Fitting a nanobody to a polyketide cyclase family protein

The starting design is a 118-residue nanobody that lies against a largely hydrophobic patch on a polyketide cyclase/dehydrase/lipid transport protein from Streptosporangiaceae. All structures and effects here are computed predictions, and real binding may differ.

Target sequence: MHFETTIDIDAPLERIWRVMTDIARWPAFMPTVTSVERLGDGPPALGGRIRIKQPGLPALLWRVTEFDEGSSFGWRSAGAGLTTVAGHTLTPRTAGASLRLTIDQSGPAAPLIGLLTKGRTTRYVRTEAESIKRRCEG

Starting nanobody: EVQLVESGGGLVQAGGSLRLSCAASGFTVRTGIVGWYRQAPGKQRVVVASILPGGLLYYPDSVKGRFTISRDNAKNTVYLQMNSLKPEDTAVYYCAKLDIEEKYKLHWGQGTQVTVSS

Predicted structure:
Amino acid sequence: MHFETTIDIDAPLERIWRVMTDIARWPAFMPTVTSVERLGDGPPALGGRIRIKQPGLPALLWRVTEFDEGSSFGWRSAGAGLTTVAGHTLTPRTAGASLRLTIDQSGPAAPLIGLLTKGRTTRYVRTEAESIKRRCEG
Amino acid sequence: EVQLVESGGGLVQAGGSLRLSCAASGFTVRTGIVGWYRQAPGKQRVVVASILPGGLLYYPDSVKGRFTISRDNAKNTVYLQMNSLKPEDTAVYYCAKLDIEEKYKLHWGQGTQVTVSS
Repeated sequence: MHFETTIDIDAPLERIWRVMTDIARWPAFMPTVTSVERLGDGPPALGGRIRIKQPGLPALLWRVTEFDEGSSFGWRSAGAGLTTVAGHTLTPRTAGASLRLTIDQSGPAAPLIGLLTKGRTTRYVRTEAESIKRRCEG
Repeated sequence: EVQLVESGGGLVQAGGSLRLSCAASGFTVRTGIVGWYRQAPGKQRVVVASILPGGLLYYPDSVKGRFTISRDNAKNTVYLQMNSLKPEDTAVYYCAKLDIEEKYKLHWGQGTQVTVSS
């Protein structure tokens, strides 16, 4: 399964990047994230691990698999029957930036999860984008 | 302890029908998330039917209209009715239960062979 969405954010790119990558603060403004726990020391970086709990989902371990400062980051969560890969990409605009979120799910459980969470997965991704926009714009 | 035991496989001519059964223990099929999968020789396991607690059903296009998943809550059993069988339906068929709380683990049965001759 693949889903993506794009949202325009009227804020300086540096602010959007800061809001987006300060993952520990996400529960404060993003209703689709209940808690965030960073596993390990140091700043967010390639190979970093984060445990995230979302409503209706088990707490999942995510590993940062891509981190291009000011441009993009992505992470991967792999369970016994499901692998989820999520990407976050900023593209500059004349005013502000465009945020593109992607999610890909694979593995033997993916069809069952797709059926169970079809509307929820897309709602969560859209809500993430909207929450980041609202936080950035004020 | 979750256990799934498939039965009802066998040899059938093309165009024929078979009904597979999956006897479940360690969970209730009424509230479970259950799928039927098949694995042809040299291929990966793929889902051919699934049923959720609210009765929501899924079938891939390759079997839609020919296969029907159902459950009998009193017997704690899930069925796969397979009609208009084709040689390409030849595979080992597995019943699986999804465990969301165990990070999307699938509990598998041991499988039952279905062979469709032309």

Numbering runs sequentially along each chain, without an antibody scheme. The binder's I33, V47, S50, L52, L56, Y58 and L98 cover a target helix bearing P111, L112, I113, L115 and L116. In the binder's CDR3 loop, Y104 nestles among target P58, L60, L82 and I113 and makes a backbone hydrogen bond to G81. Each candidate is built from, and compared with, the best design so far, called the parent sequence.

Assuming the binder acquires E101M and Y104F, the complex is predicted to be more stable. Glutamate 101 has no steady partner, whereas methionine rests on target L57 and P58. Phenylalanine 104 keeps most of the tyrosine's contacts, apart from P58. Both mutations make CDR3 greasier, which plausibly suits this patch, but their contributions cannot be separated. Both enter the parent sequence.

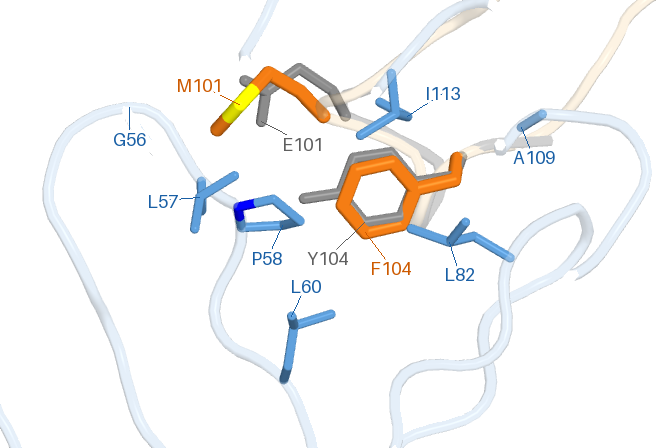
Y104F and E101M, with old side chains in gray, new ones in orange, and target residues including L57, P58, L60 and L82 in blue. Dashes in these pictures mark polar contacts in a single prediction; only those that persist from model to model count as bonds in the text.

It seems from the prediction that the M101T variant binds less strongly than the parent sequence. The short, polar threonine gives up the contacts with target L57 and P58, suggesting that methionine's nonpolar reach is useful. M101 stays.

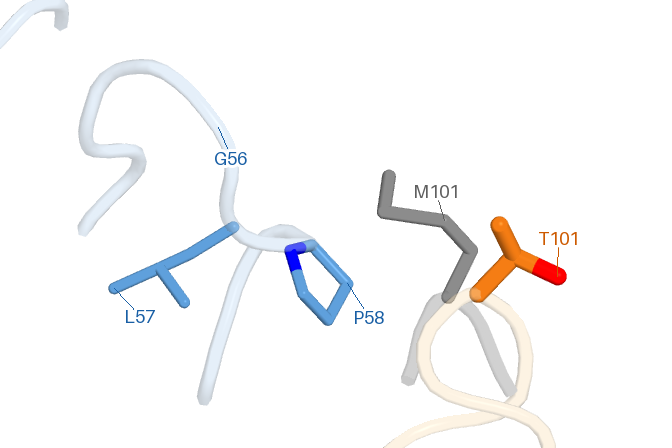
M101T beside target G56, L57 and P58.

The short version for K105D: likely no change in predicted binding. This CDR3 lysine leans on target A80, and aspartate hydrogen bonds to that residue's backbone instead. Charge appears to matter little here, and the parent sequence keeps K105.

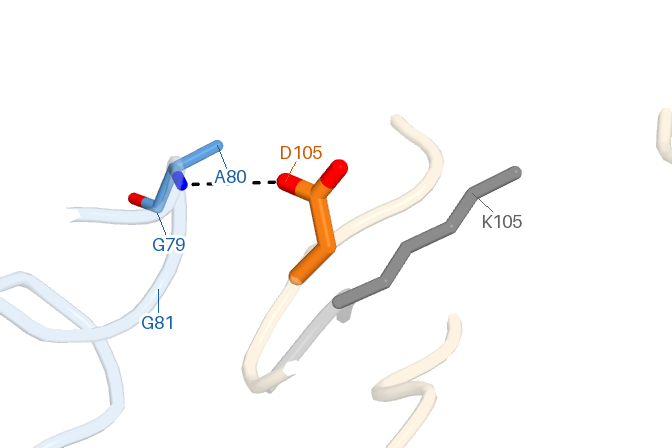
K105D beside target G79, A80 and G81.

Introduce F104D and what you get is a steep decline in predicted binding. The ring sits among target L60, L82 and I113, but with aspartate the binder cannot be placed reliably. Burying a charge among those nonpolar side chains is probably costly, and the mutation is dropped.

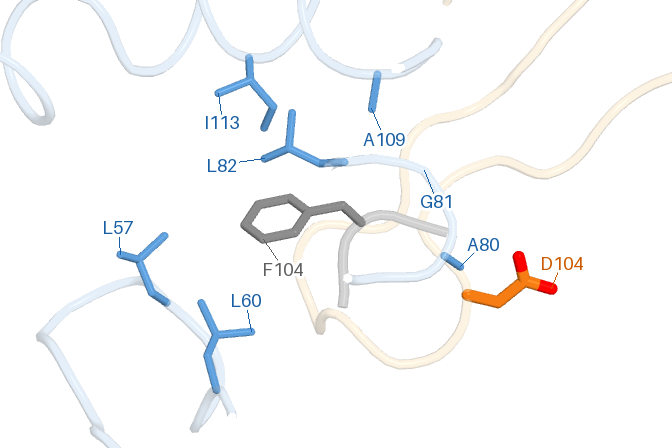
F104D laid onto the parent's pose, near target L60, G81, L82 and I113.

Modelling the binder mutation L57M suggests unchanged binding. This CDR2 leucine only grazes target L115, and methionine finds no steady contact, so the position looks peripheral. Leucine remains.

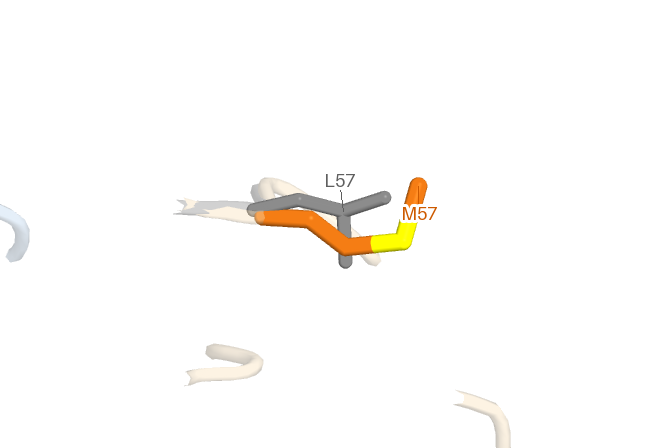
The binder's L57M, with no target residue close enough to draw.

If the binder takes on I33Y, the complex is expected to be less stable. In CDR1, isoleucine touches both L112 and L116 on the target helix, while tyrosine keeps only L116. The bulkier ring may fit the helix less snugly, and I33 is retained.

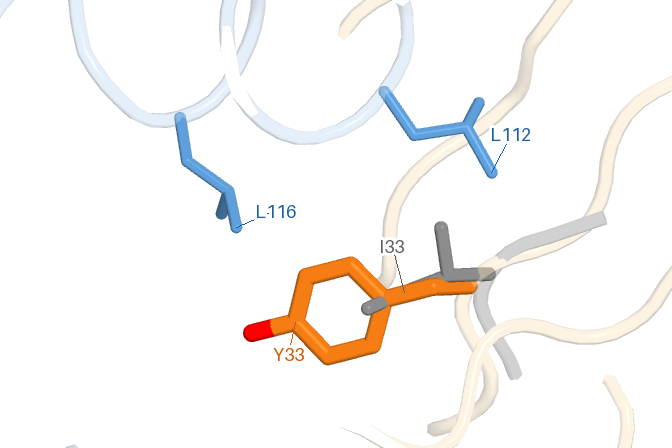
I33Y next to target L112 and L116.

The candidate carrying F104L and L106E appears, in the model, to bind far less strongly than the parent sequence. No dependable binding arrangement emerges. These CDR3 mutations remove the ring facing target L60, L82 and I113 and put a charge where leucine meets target P108 and A109. Either could be responsible, and neither is kept.

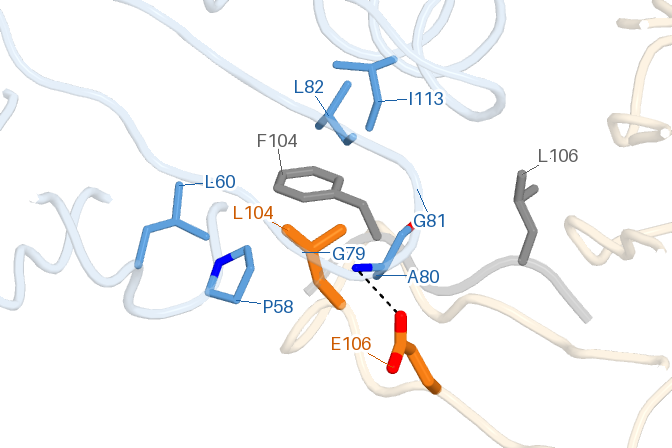
F104L and L106E near target L60, A80, G81, L82 and I113.

The short version for Y58I with F104L: much worse predicted binding. The binder loses the CDR2 ring resting on target L115 along with the ring at 104, and its position again becomes uncertain. F104L is common to this candidate and the previous one, but neither tests it alone, so the blame is unresolved. The parent sequence stands.

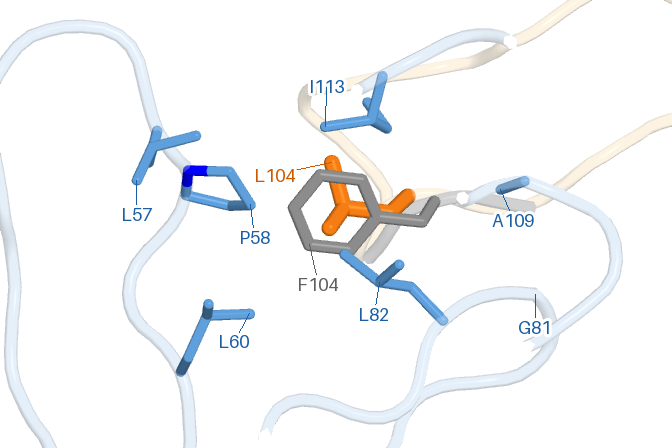
F104L among target P58, L60, L82 and I113.

Introduce I100F and the result is an improvement in computed binding. In the parent sequence, this CDR3 isoleucine contacts only target I113. Phenylalanine also reaches L116 and T117 on the helix and L57 on the neighbouring target loop, so the larger ring probably fills the space between them. F100 is carried forward.

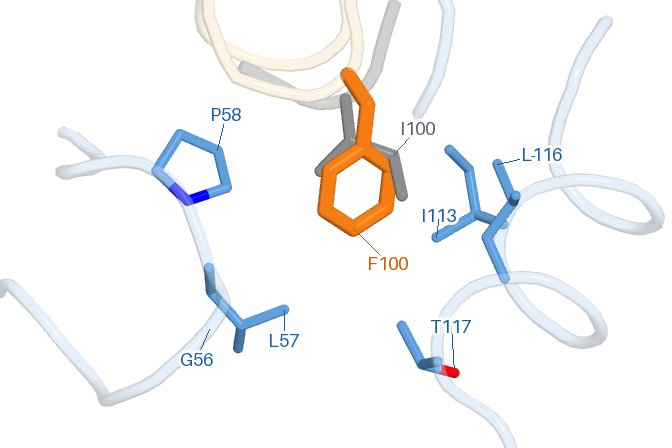
I100F with target L57, P58, I113, L116 and T117.

Evaluating P53L suggests no shift in predicted binding. Proline and leucine at this CDR2 position both rest against target L116, so the larger side chain finds no new partner. P53 stays.

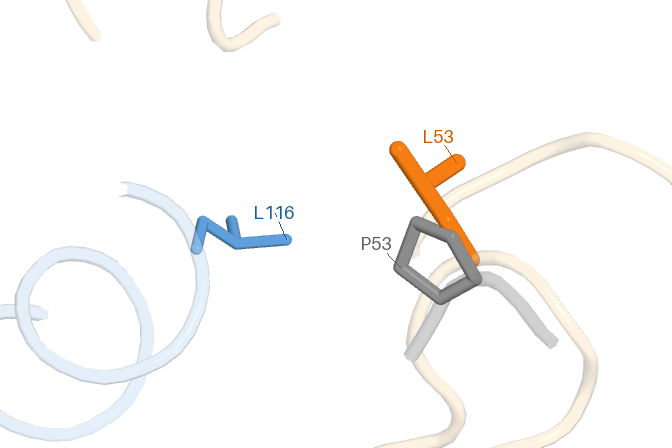
P53L beside target L116.

Assuming the binder acquires S50K, the modelled complex is far less stable. The small CDR2 serine sits against target L112, and with lysine there is no trustworthy placement of the binder. A long, charged side chain probably lacks room against this hydrophobic helix. Serine is kept.

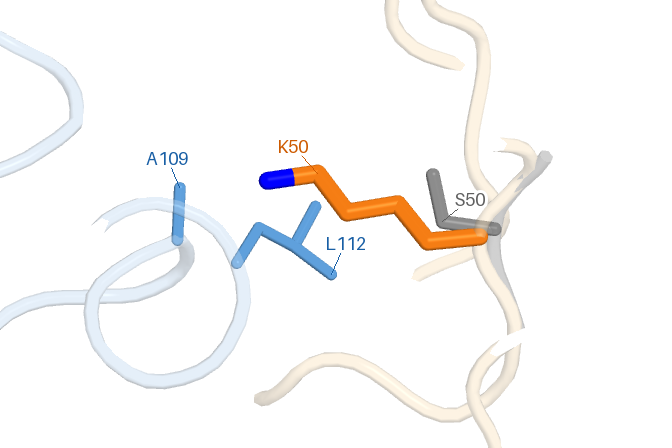
S50K laid onto the parent's pose, beside target A109 and L112.

It seems that the K103A variant has stronger predicted binding than the parent sequence. The CDR3 lysine lies against target L60, whereas alanine only brushes P58, A59, L60 and G79. These contacts do not explain the gain, though removing a flexible, charged side chain from the edge of a greasy patch could help. A103 joins the parent sequence.

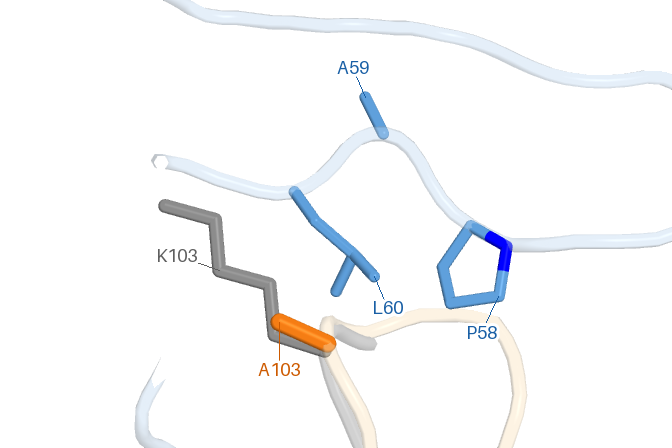
K103A near target P58, A59 and L60.

In short, F100I means likely worse binding in the model. In the current parent sequence, the ring spans target P58, L116 and T117, while the restored isoleucine reaches only L116. This supports the idea that bridging loop and helix matters, and F100 remains.

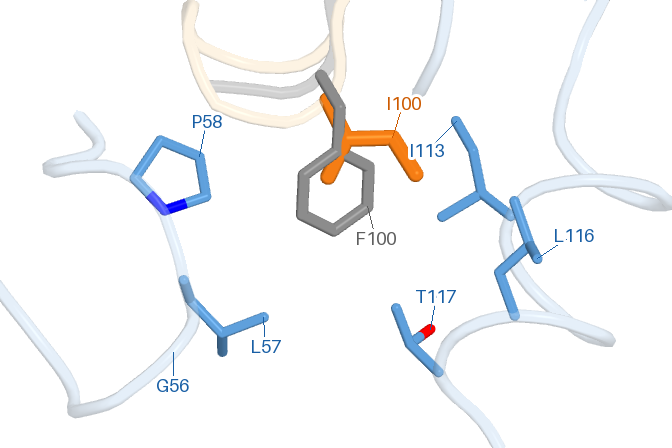
F100I with target L57, P58, I113, L116 and T117.

Introduce L52M and L56R together and you get no real shift in expected binding. In CDR2, methionine 52 keeps leucine's contacts with target L112 and L115 and adds L116. Leucine 56 has no steady contact by now, and arginine merely skims L115. The charge may be tolerated because it sits at the rim. Neither mutation is adopted.

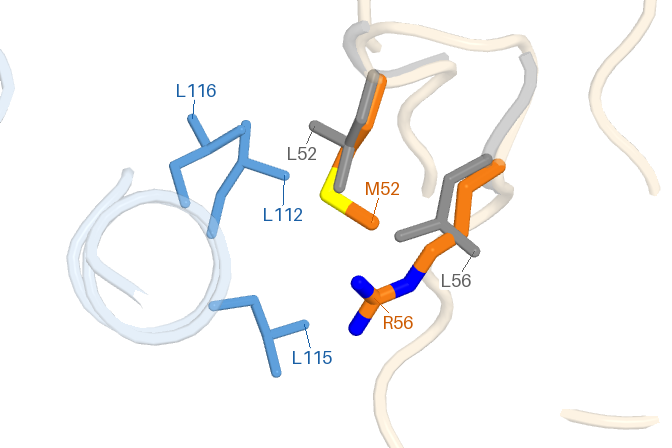
L52M and L56R alongside target L112, L115 and L116.

Modelling F104A suggests poorer binding to the target. Alanine preserves the backbone hydrogen bond to target G81 but loses the ring's packing against P58, L60, L82 and I113. The setback is milder than with aspartate, consistent with an underfilled hydrophobic site costing less than a charged one. F104 stays.

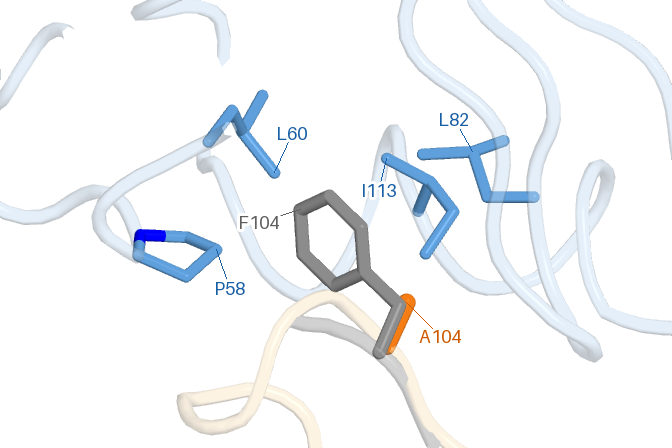
F104A among target P58, L60, L82 and I113.

The best design overall carries I100F, E101M, K103A and Y104F, all in CDR3. It is predicted to bind far better than the starting nanobody, and its interface is modelled with confidence.

Final sequence: EVQLVESGGGLVQAGGSLRLSCAASGFTVRTGIVGWYRQAPGKQRVVVASILPGGLLYYPDSVKGRFTISRDNAKNTVYLQMNSLKPEDTAVYYCAKLDFMEAFKLHWGQGTQVTVSS

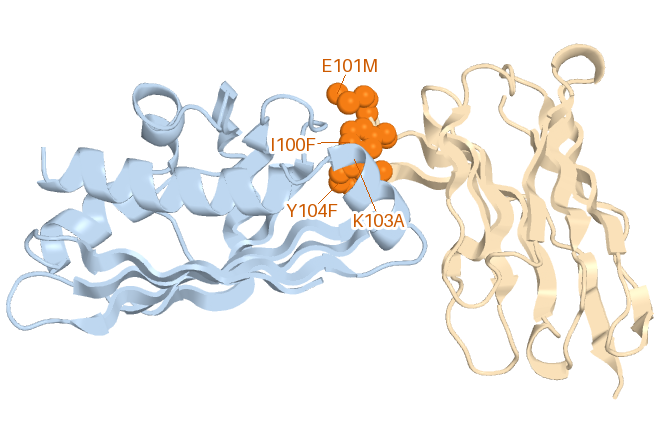
The final complex, with the target in pale blue, the binder in pale orange and the side chains changed from the start as orange spheres.

For this target, the predictions favor a hydrophobic CDR3 that reaches across the helix and the neighbouring loop. They prefer phenylalanine at binder position 104, facing target L60, L82 and I113 with its backbone paired to G81, and another phenylalanine at 100 to link target P58 with L116 and T117. Methionine at binder position 101 covers target L57 and P58, and alanine is preferred to lysine at 103.

Against the target helix, the predictions favor keeping the binder's compact I33 and small S50. Binder Y58 and L106 are also safest left alone, although each is changed only alongside F104L. The substitutions tried at binder positions 52, 53, 56, 57 and 105 make little difference. The things to avoid are charge at 50 or 104, a bulky ring at 33, and side chains at 100, 101 or 104 that are too short to reach their nonpolar partners.